# Substitutions in an antibody Fv against a Bacteroides Arm DNA-binding domain-containing protein

Target sequence, possibly a single domain of the protein: MEKQLFVKLSLNFNLRSFKDESVMAIIYAVVNFNGQQFKVNTNMKVYKPNWDYRNQKAKVEPYLTKQENLNNSIANKKIIEIREKFEELKLSLFNKSIDNITQMKGLRTIDCGRRKFSIMMQHHVLR

Starting Fv sequence: VH: EVQLVQSGAEVKKPGSSVKVSCKASGGTFSDSGISWVRQAPGQGLEWMGVIFLSEDTTNYAQKFQGRVTITADESTSTAYMELSSLRSEDTAVYYCARTSYSDSGDDSWGQGTLVTVSS VL: NFMLTQPHSVSESPGKTVTISCTRSSGSIGFQGVQWYQQRPGSAPTTVIYESDDRASGVPDRFSGSIDSSSNSASLTISGLKTEDEADYYCQSRDSSTQTYVFGGGTKLTVL

The modelled site comprised target loops around Ser22, Tyr47 and Tyr63, together with a helical stretch including Lys66 and Glu68. Binder residues are marked HC (heavy chain) or LC (light chain), and unmarked residues belong to the target. Numbering is sequential along each chain and follows no antibody scheme. All structures and outcomes were computed, and nothing was measured in a laboratory. Each variant was compared with the parent sequence, meaning the best design up to that point.

## 1. LC Asp54 to Tyr

LC Asp54, in CDR-L2, formed a salt bridge with Lys66. Replacing it with Tyr gave a poorer predicted binder, which was discarded. The variant could not be placed reliably on the target, but losing the charge pair was a likely cause.

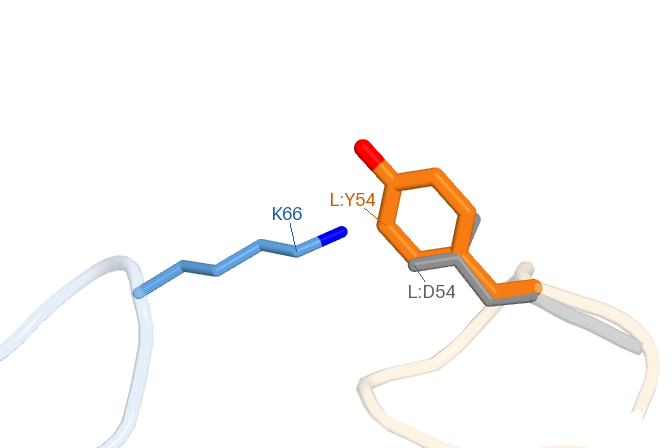
LC Asp54 to Tyr beside Lys66, overlaid on the parent's pose, with the old side chain gray, the new one orange and target residues blue. Dashes in these pictures mark polar contacts in a single prediction; the description keeps to bonds found in a majority of the models.

## 2. LC Ser97 to His

LC Ser97, in CDR-L3, rested against Ser22 and Tyr47. The His variant was a poorer predicted binder and was not kept. Its pose was uncertain, although an imidazole ring may have been too large for the space.

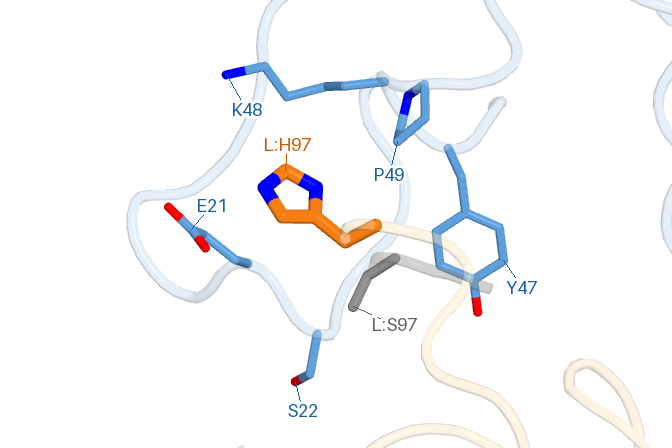
LC Ser97 to His near Ser22, Tyr47 and Pro49.

## 3. LC Phe31 to Met and LC Glu51 to Leu

LC Phe31, in CDR-L1, lay against Met24, Tyr47, Gln67, Glu68 and Asn71. LC Glu51, in CDR-L2, touched Thr65 and Lys66 and hydrogen-bonded to the Lys66 backbone. Changing both produced a poorer predicted binder, so the parent sequence stood. No dependable pose emerged, and the loss of the aromatic ring, the carboxylate or both could have been responsible.

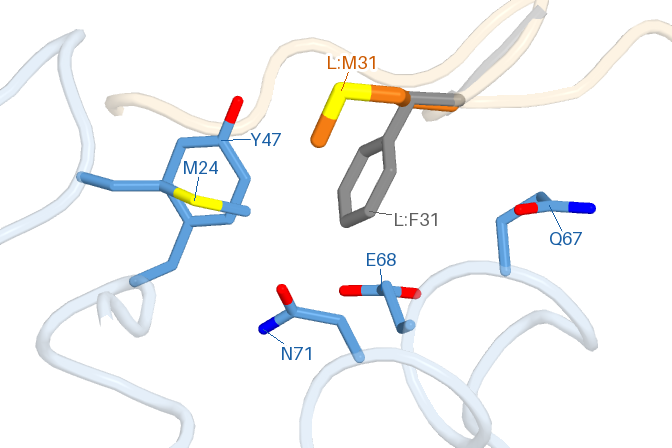
LC Phe31 to Met, overlaid on the parent's pose, near Met24, Tyr47 and Glu68.

## 4. LC Ser97 to Thr

This substitution added a methyl group where LC Ser97 met Ser22 and Tyr47. The result was a poorer predicted binder and was set aside. Its contacts were unresolved, but the Thr and His results together suggested little room for extra bulk.

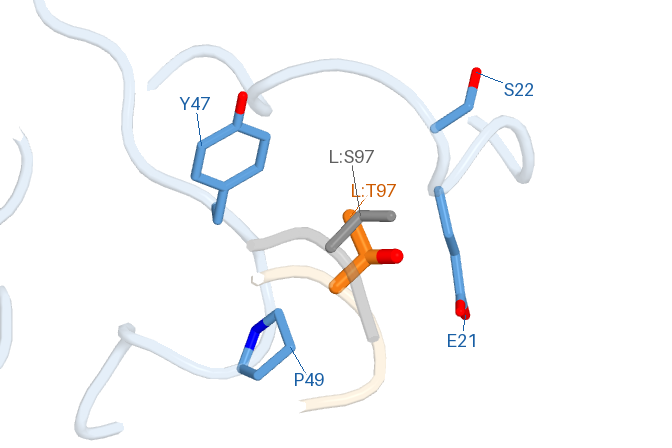
LC Ser97 to Thr near Glu21, Ser22, Tyr47 and Pro49.

## 5. LC Ser96 to Gln

LC Ser96, in CDR-L3, sat against Tyr47 and hydrogen-bonded to Glu68. With Gln there, the Fv was a poorer predicted binder, and Ser was retained. The binding geometry was unclear; the longer side chain may have carried its polar group past Glu68.

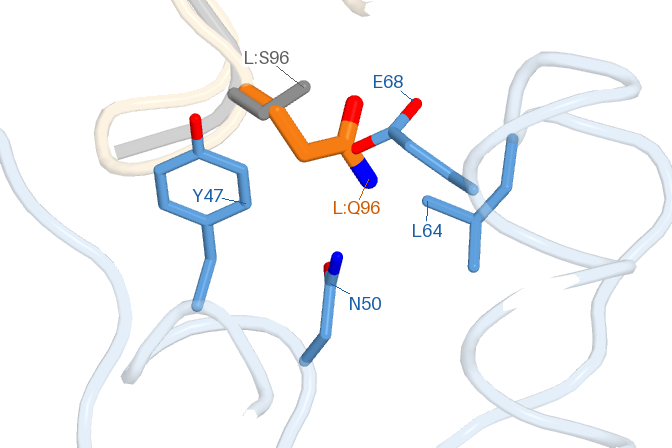
LC Ser96 to Gln, overlaid on the parent's pose, near Tyr47, Asn50 and Glu68.

## 6. LC Ser96 to Asn

Asn put a shorter amide in place of the LC Ser96 hydroxyl that bonded to Glu68. It too made a poorer predicted binder and was dropped. Although the pose was unreliable, the result hinted that polarity alone could not replace a compact hydroxyl.

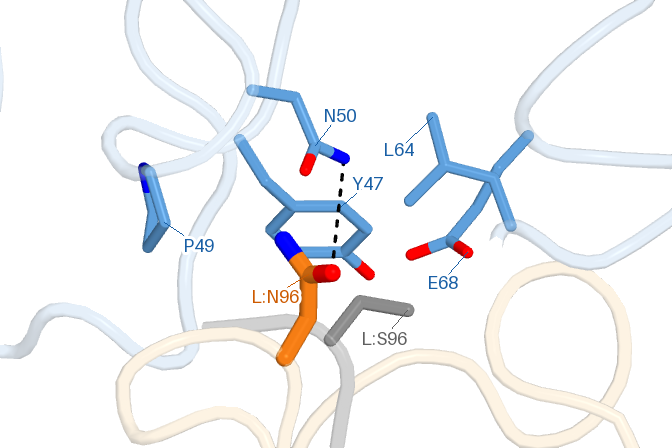
LC Ser96 to Asn near Tyr47, Asn50 and Glu68.

## 7. HC Tyr101 to Lys

HC Tyr101, in CDR-H3, leaned on Pro62 and Tyr63. The Lys variant was a better predicted binder and became the parent sequence. Lys kept the Pro62 contact and lost the one with Tyr63, so the contacts did not explain the gain.

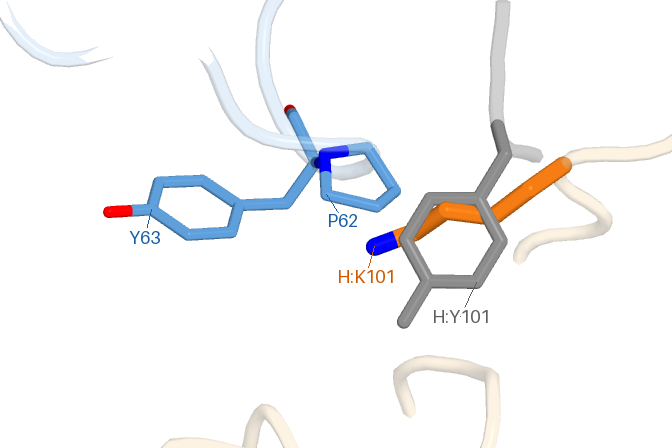
HC Tyr101 to Lys beside Pro62 and Tyr63.

## 8. LC Glu51 to Asp

LC Glu51, which touched Thr65 and Lys66 and bonded to the Lys66 backbone, was shortened by one methylene. This yielded a far better predicted binder, which was carried forward.

LC Asp51 preserved those contacts and added a salt bridge to Lys66, plus a hydrogen bond to it from its own backbone. Elsewhere, the LC Phe31 backbone gained a hydrogen bond to Gln67, while LC Arg94 met Tyr63 and lost its salt bridge with Glu68. The shorter acid probably let CDR-L2 fit more closely around Lys66.

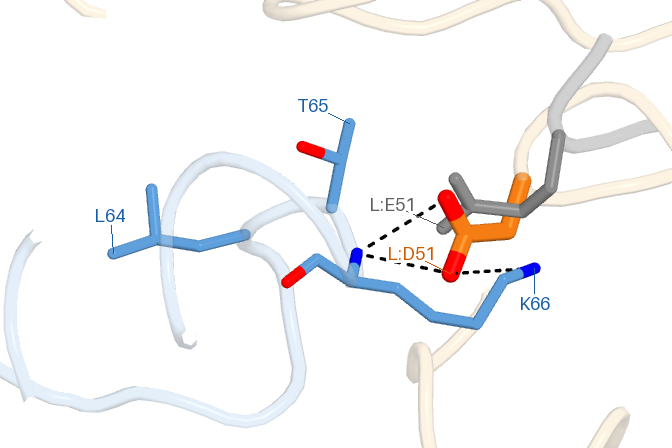
LC Glu51 to Asp beside Leu64, Thr65 and Lys66.

## 9. LC Phe31 to His and LC Thr98 to Trp

LC Phe31 covered the patch spanning Met24, Tyr47 and the helix, with its backbone bonded to Thr65 and Gln67. LC Thr98, in CDR-L3, only grazed Pro49. The double variant was a far poorer predicted binder and was rejected. It had no well-defined pose. A more polar ring may have suited the patch badly, or Trp may have crowded Pro49, but the effects could not be separated.

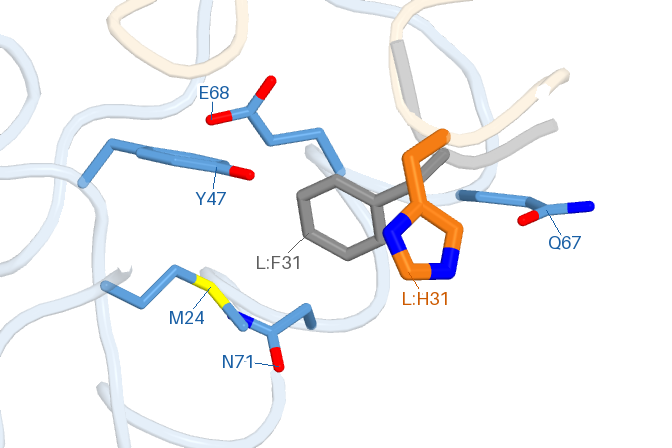
LC Phe31 to His, overlaid on the parent's pose, near Met24, Tyr47 and Gln67.

## 10. HC Asp106 to Arg and LC Ser28 to Asp

Neither HC Asp106, in CDR-H3, nor LC Ser28, in CDR-L1, touched the target consistently. Together the substitutions gave a better predicted binder, and both entered the parent sequence.

The new residues also lacked lasting target contacts. LC Arg94 regained its salt bridge with Glu68, while HC Ser102 lost hydrogen bonds to the backbones of Pro62 and Leu64. An indirect effect on loop position or charge distribution was possible, but neither substitution could be credited alone.

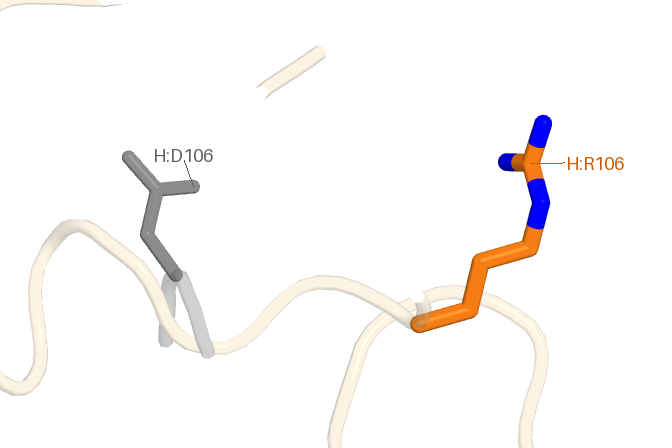
HC Asp106 to Arg, with the old binder overlaid on the new pose and no target residue close enough to draw.

## 11. LC Asp51 to Glu

LC Asp51 lay against Thr65 and Lys66, with hydrogen bonds involving both its own backbone and that of Lys66. Restoring Glu made a poorer predicted binder, so Asp stayed. Glu kept the other contacts but lost the bond from its own backbone, and LC Arg94 settled against Glu68. Since both residues were acidic, the preference again appeared to reflect length.

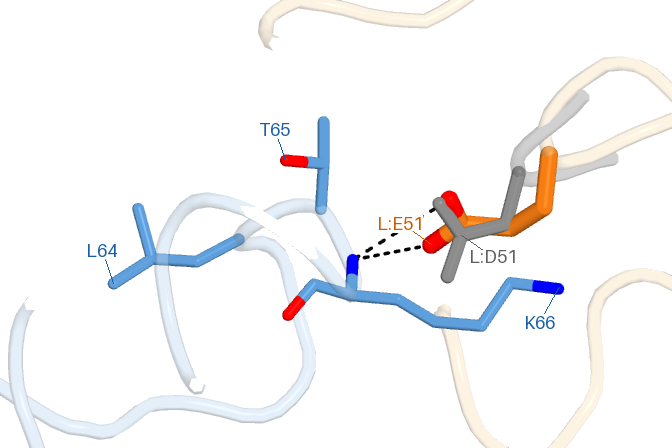
LC Asp51 to Glu beside Leu64, Thr65 and Lys66.

## 12. LC Ser96 to Phe

An aromatic ring replaced LC Ser96, which touched Tyr47 and bonded to Glu68. A far poorer predicted binder resulted, and the parent sequence was unchanged.

Phe reached Tyr47, Pro49 and Asn50 but made no hydrogen bond to Glu68. LC Asp51 gained a salt bridge with Lys66, whereas HC Phe52 left Tyr63 and HC Glu55 lost both its salt bridge with Lys59 and its proximity to Glu61. The bulky ring may have shifted the Fv, consistent with the cost of both amides here.

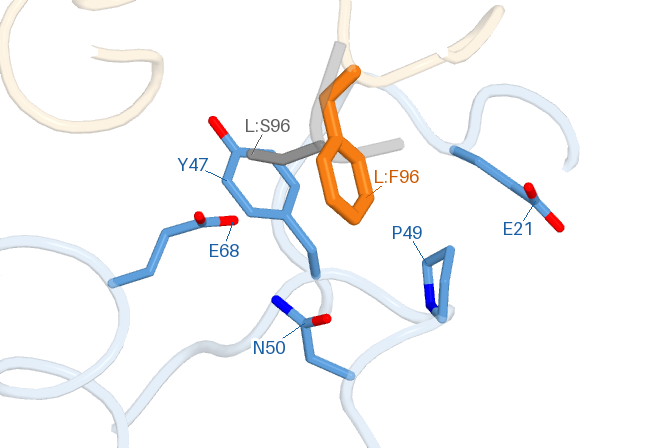
LC Ser96 to Phe near Tyr47, Pro49, Asn50 and Glu68.

## 13. LC Arg94 to Gln

LC Arg94, in CDR-L3, formed a salt bridge with Glu68. The neutral Gln variant was a far poorer predicted binder and was not adopted. Gln hydrogen-bonded to Glu68, and HC Lys101 gained contacts with Pro62, Tyr63 and Leu64. These apparently did not compensate for the missing positive charge.

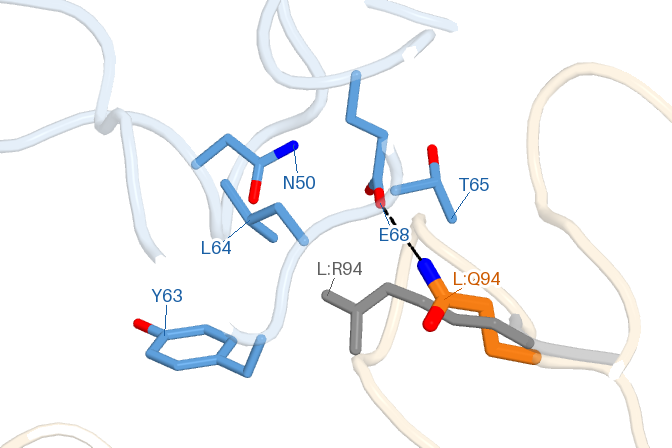
LC Arg94 to Gln near Tyr63, Leu64 and Glu68.

## 14. LC Gly33 to Ser

LC Gly33, in CDR-L1, made only glancing contact with Thr65. Introducing Ser gave a far poorer predicted binder, so Gly remained. The complex could not be modelled with confidence. A side chain may have crowded Thr65 or disfavored a backbone conformation accessible to Gly.

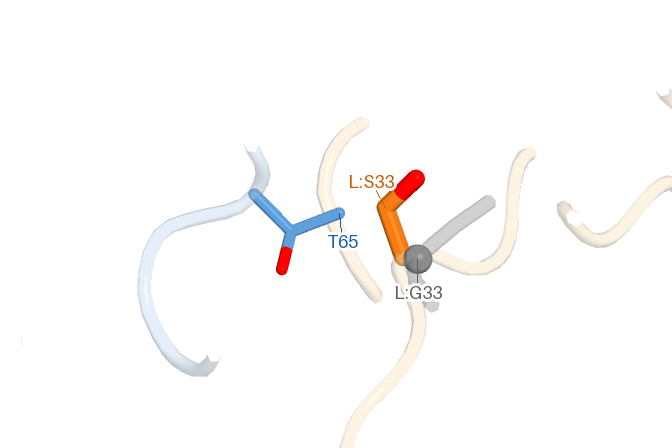
LC Gly33 to Ser beside Thr65.

## 15. HC Lys101 to Tyr and LC Arg94 to Val

HC Lys101 brushed Pro62, Leu64, Thr65 and Lys66, while LC Arg94 paired with Glu68. The combination was a poorer predicted binder and was not carried forward.

Tyr lay against Tyr63, Leu64 and Thr65 and formed a backbone-to-backbone hydrogen bond with Pro62. Val made no persistent contact, and LC Gln99 came away from Pro49. Loss of the salt bridge was a plausible cause, given variant 13, although Val was not tested alone.

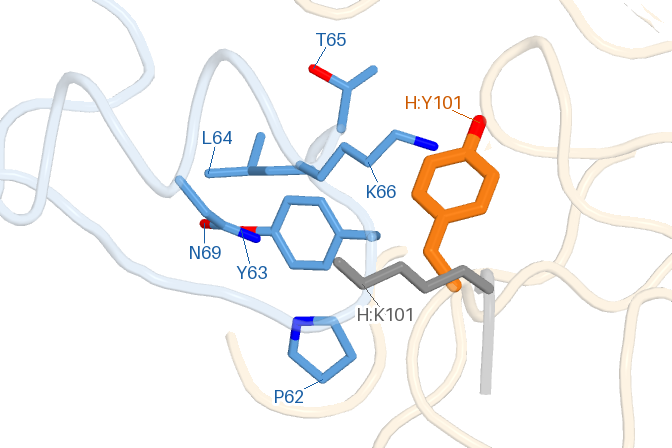
HC Lys101 to Tyr near Pro62, Tyr63, Leu64 and Thr65.

## 16. HC Ser54 to Arg

HC Ser54, in CDR-H2, had no consistent target contact. The Arg variant was a comparable predicted binder, and the parent sequence was kept. Arg only skimmed Glu61 and Pro62, and LC Arg94 gained contact with Tyr63. The position was probably too peripheral for this change to matter.

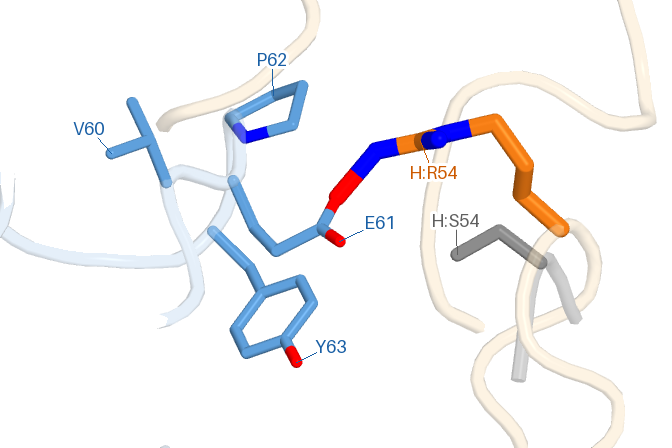
HC Ser54 to Arg near Val60, Glu61, Pro62 and Tyr63.

## Final design and target preferences

The best design carried HC Tyr101 to Lys, HC Asp106 to Arg, LC Ser28 to Asp and LC Glu51 to Asp. It was a far better predicted binder than the starting Fv, and its interface was modelled with confidence.

Final sequence: VH: EVQLVQSGAEVKKPGSSVKVSCKASGGTFSDSGISWVRQAPGQGLEWMGVIFLSEDTTNYAQKFQGRVTITADESTSTAYMELSSLRSEDTAVYYCARTSKSDSGRDSWGQGTLVTVSS VL: NFMLTQPHSVSESPGKTVTISCTRSSGDIGFQGVQWYQQRPGSAPTTVIYDSDDRASGVPDRFSGSIDSSSNSASLTISGLKTEDEADYYCQSRDSSTQTYVFGGGTKLTVL

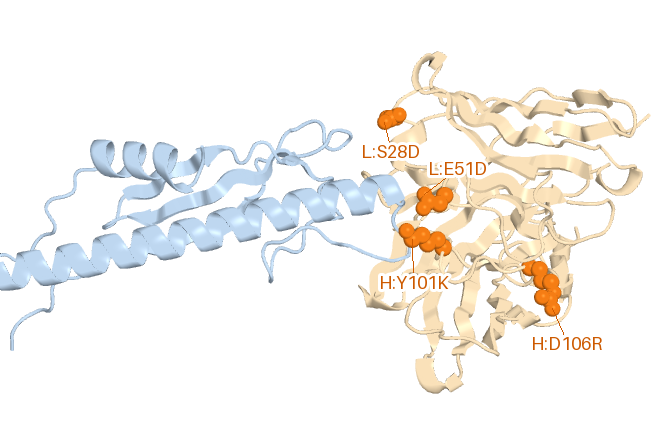
The final complex, with the target pale blue, the binder pale orange and side chains that differ from the start as orange spheres.

The predictions favored complementary charges at the target helix. Lys66 was best met by a short acid at LC 51, alongside salt bridges from LC Asp53 and LC Asp54. Glu68 was served by a positive Arg at LC 94 and a small hydroxyl at LC 96.

Aromatic packing came from LC Phe31, against Met24, Tyr47 and the helix, and from HC Phe52 against Tyr63, although neither was varied alone. HC Glu55, also untested, engaged Lys59 and Tyr63. Lys was preferred to Tyr at HC 101, and HC Arg106 with LC Asp28 helped as a pair, for reasons the contacts left unclear.

The predictions disfavored removing the charge at LC 54 or LC 94, lengthening the acid at LC 51, and enlarging LC Gly33, LC Ser96 or LC Ser97. At this site, they rewarded compact side chains and well-placed charges more than added bulk.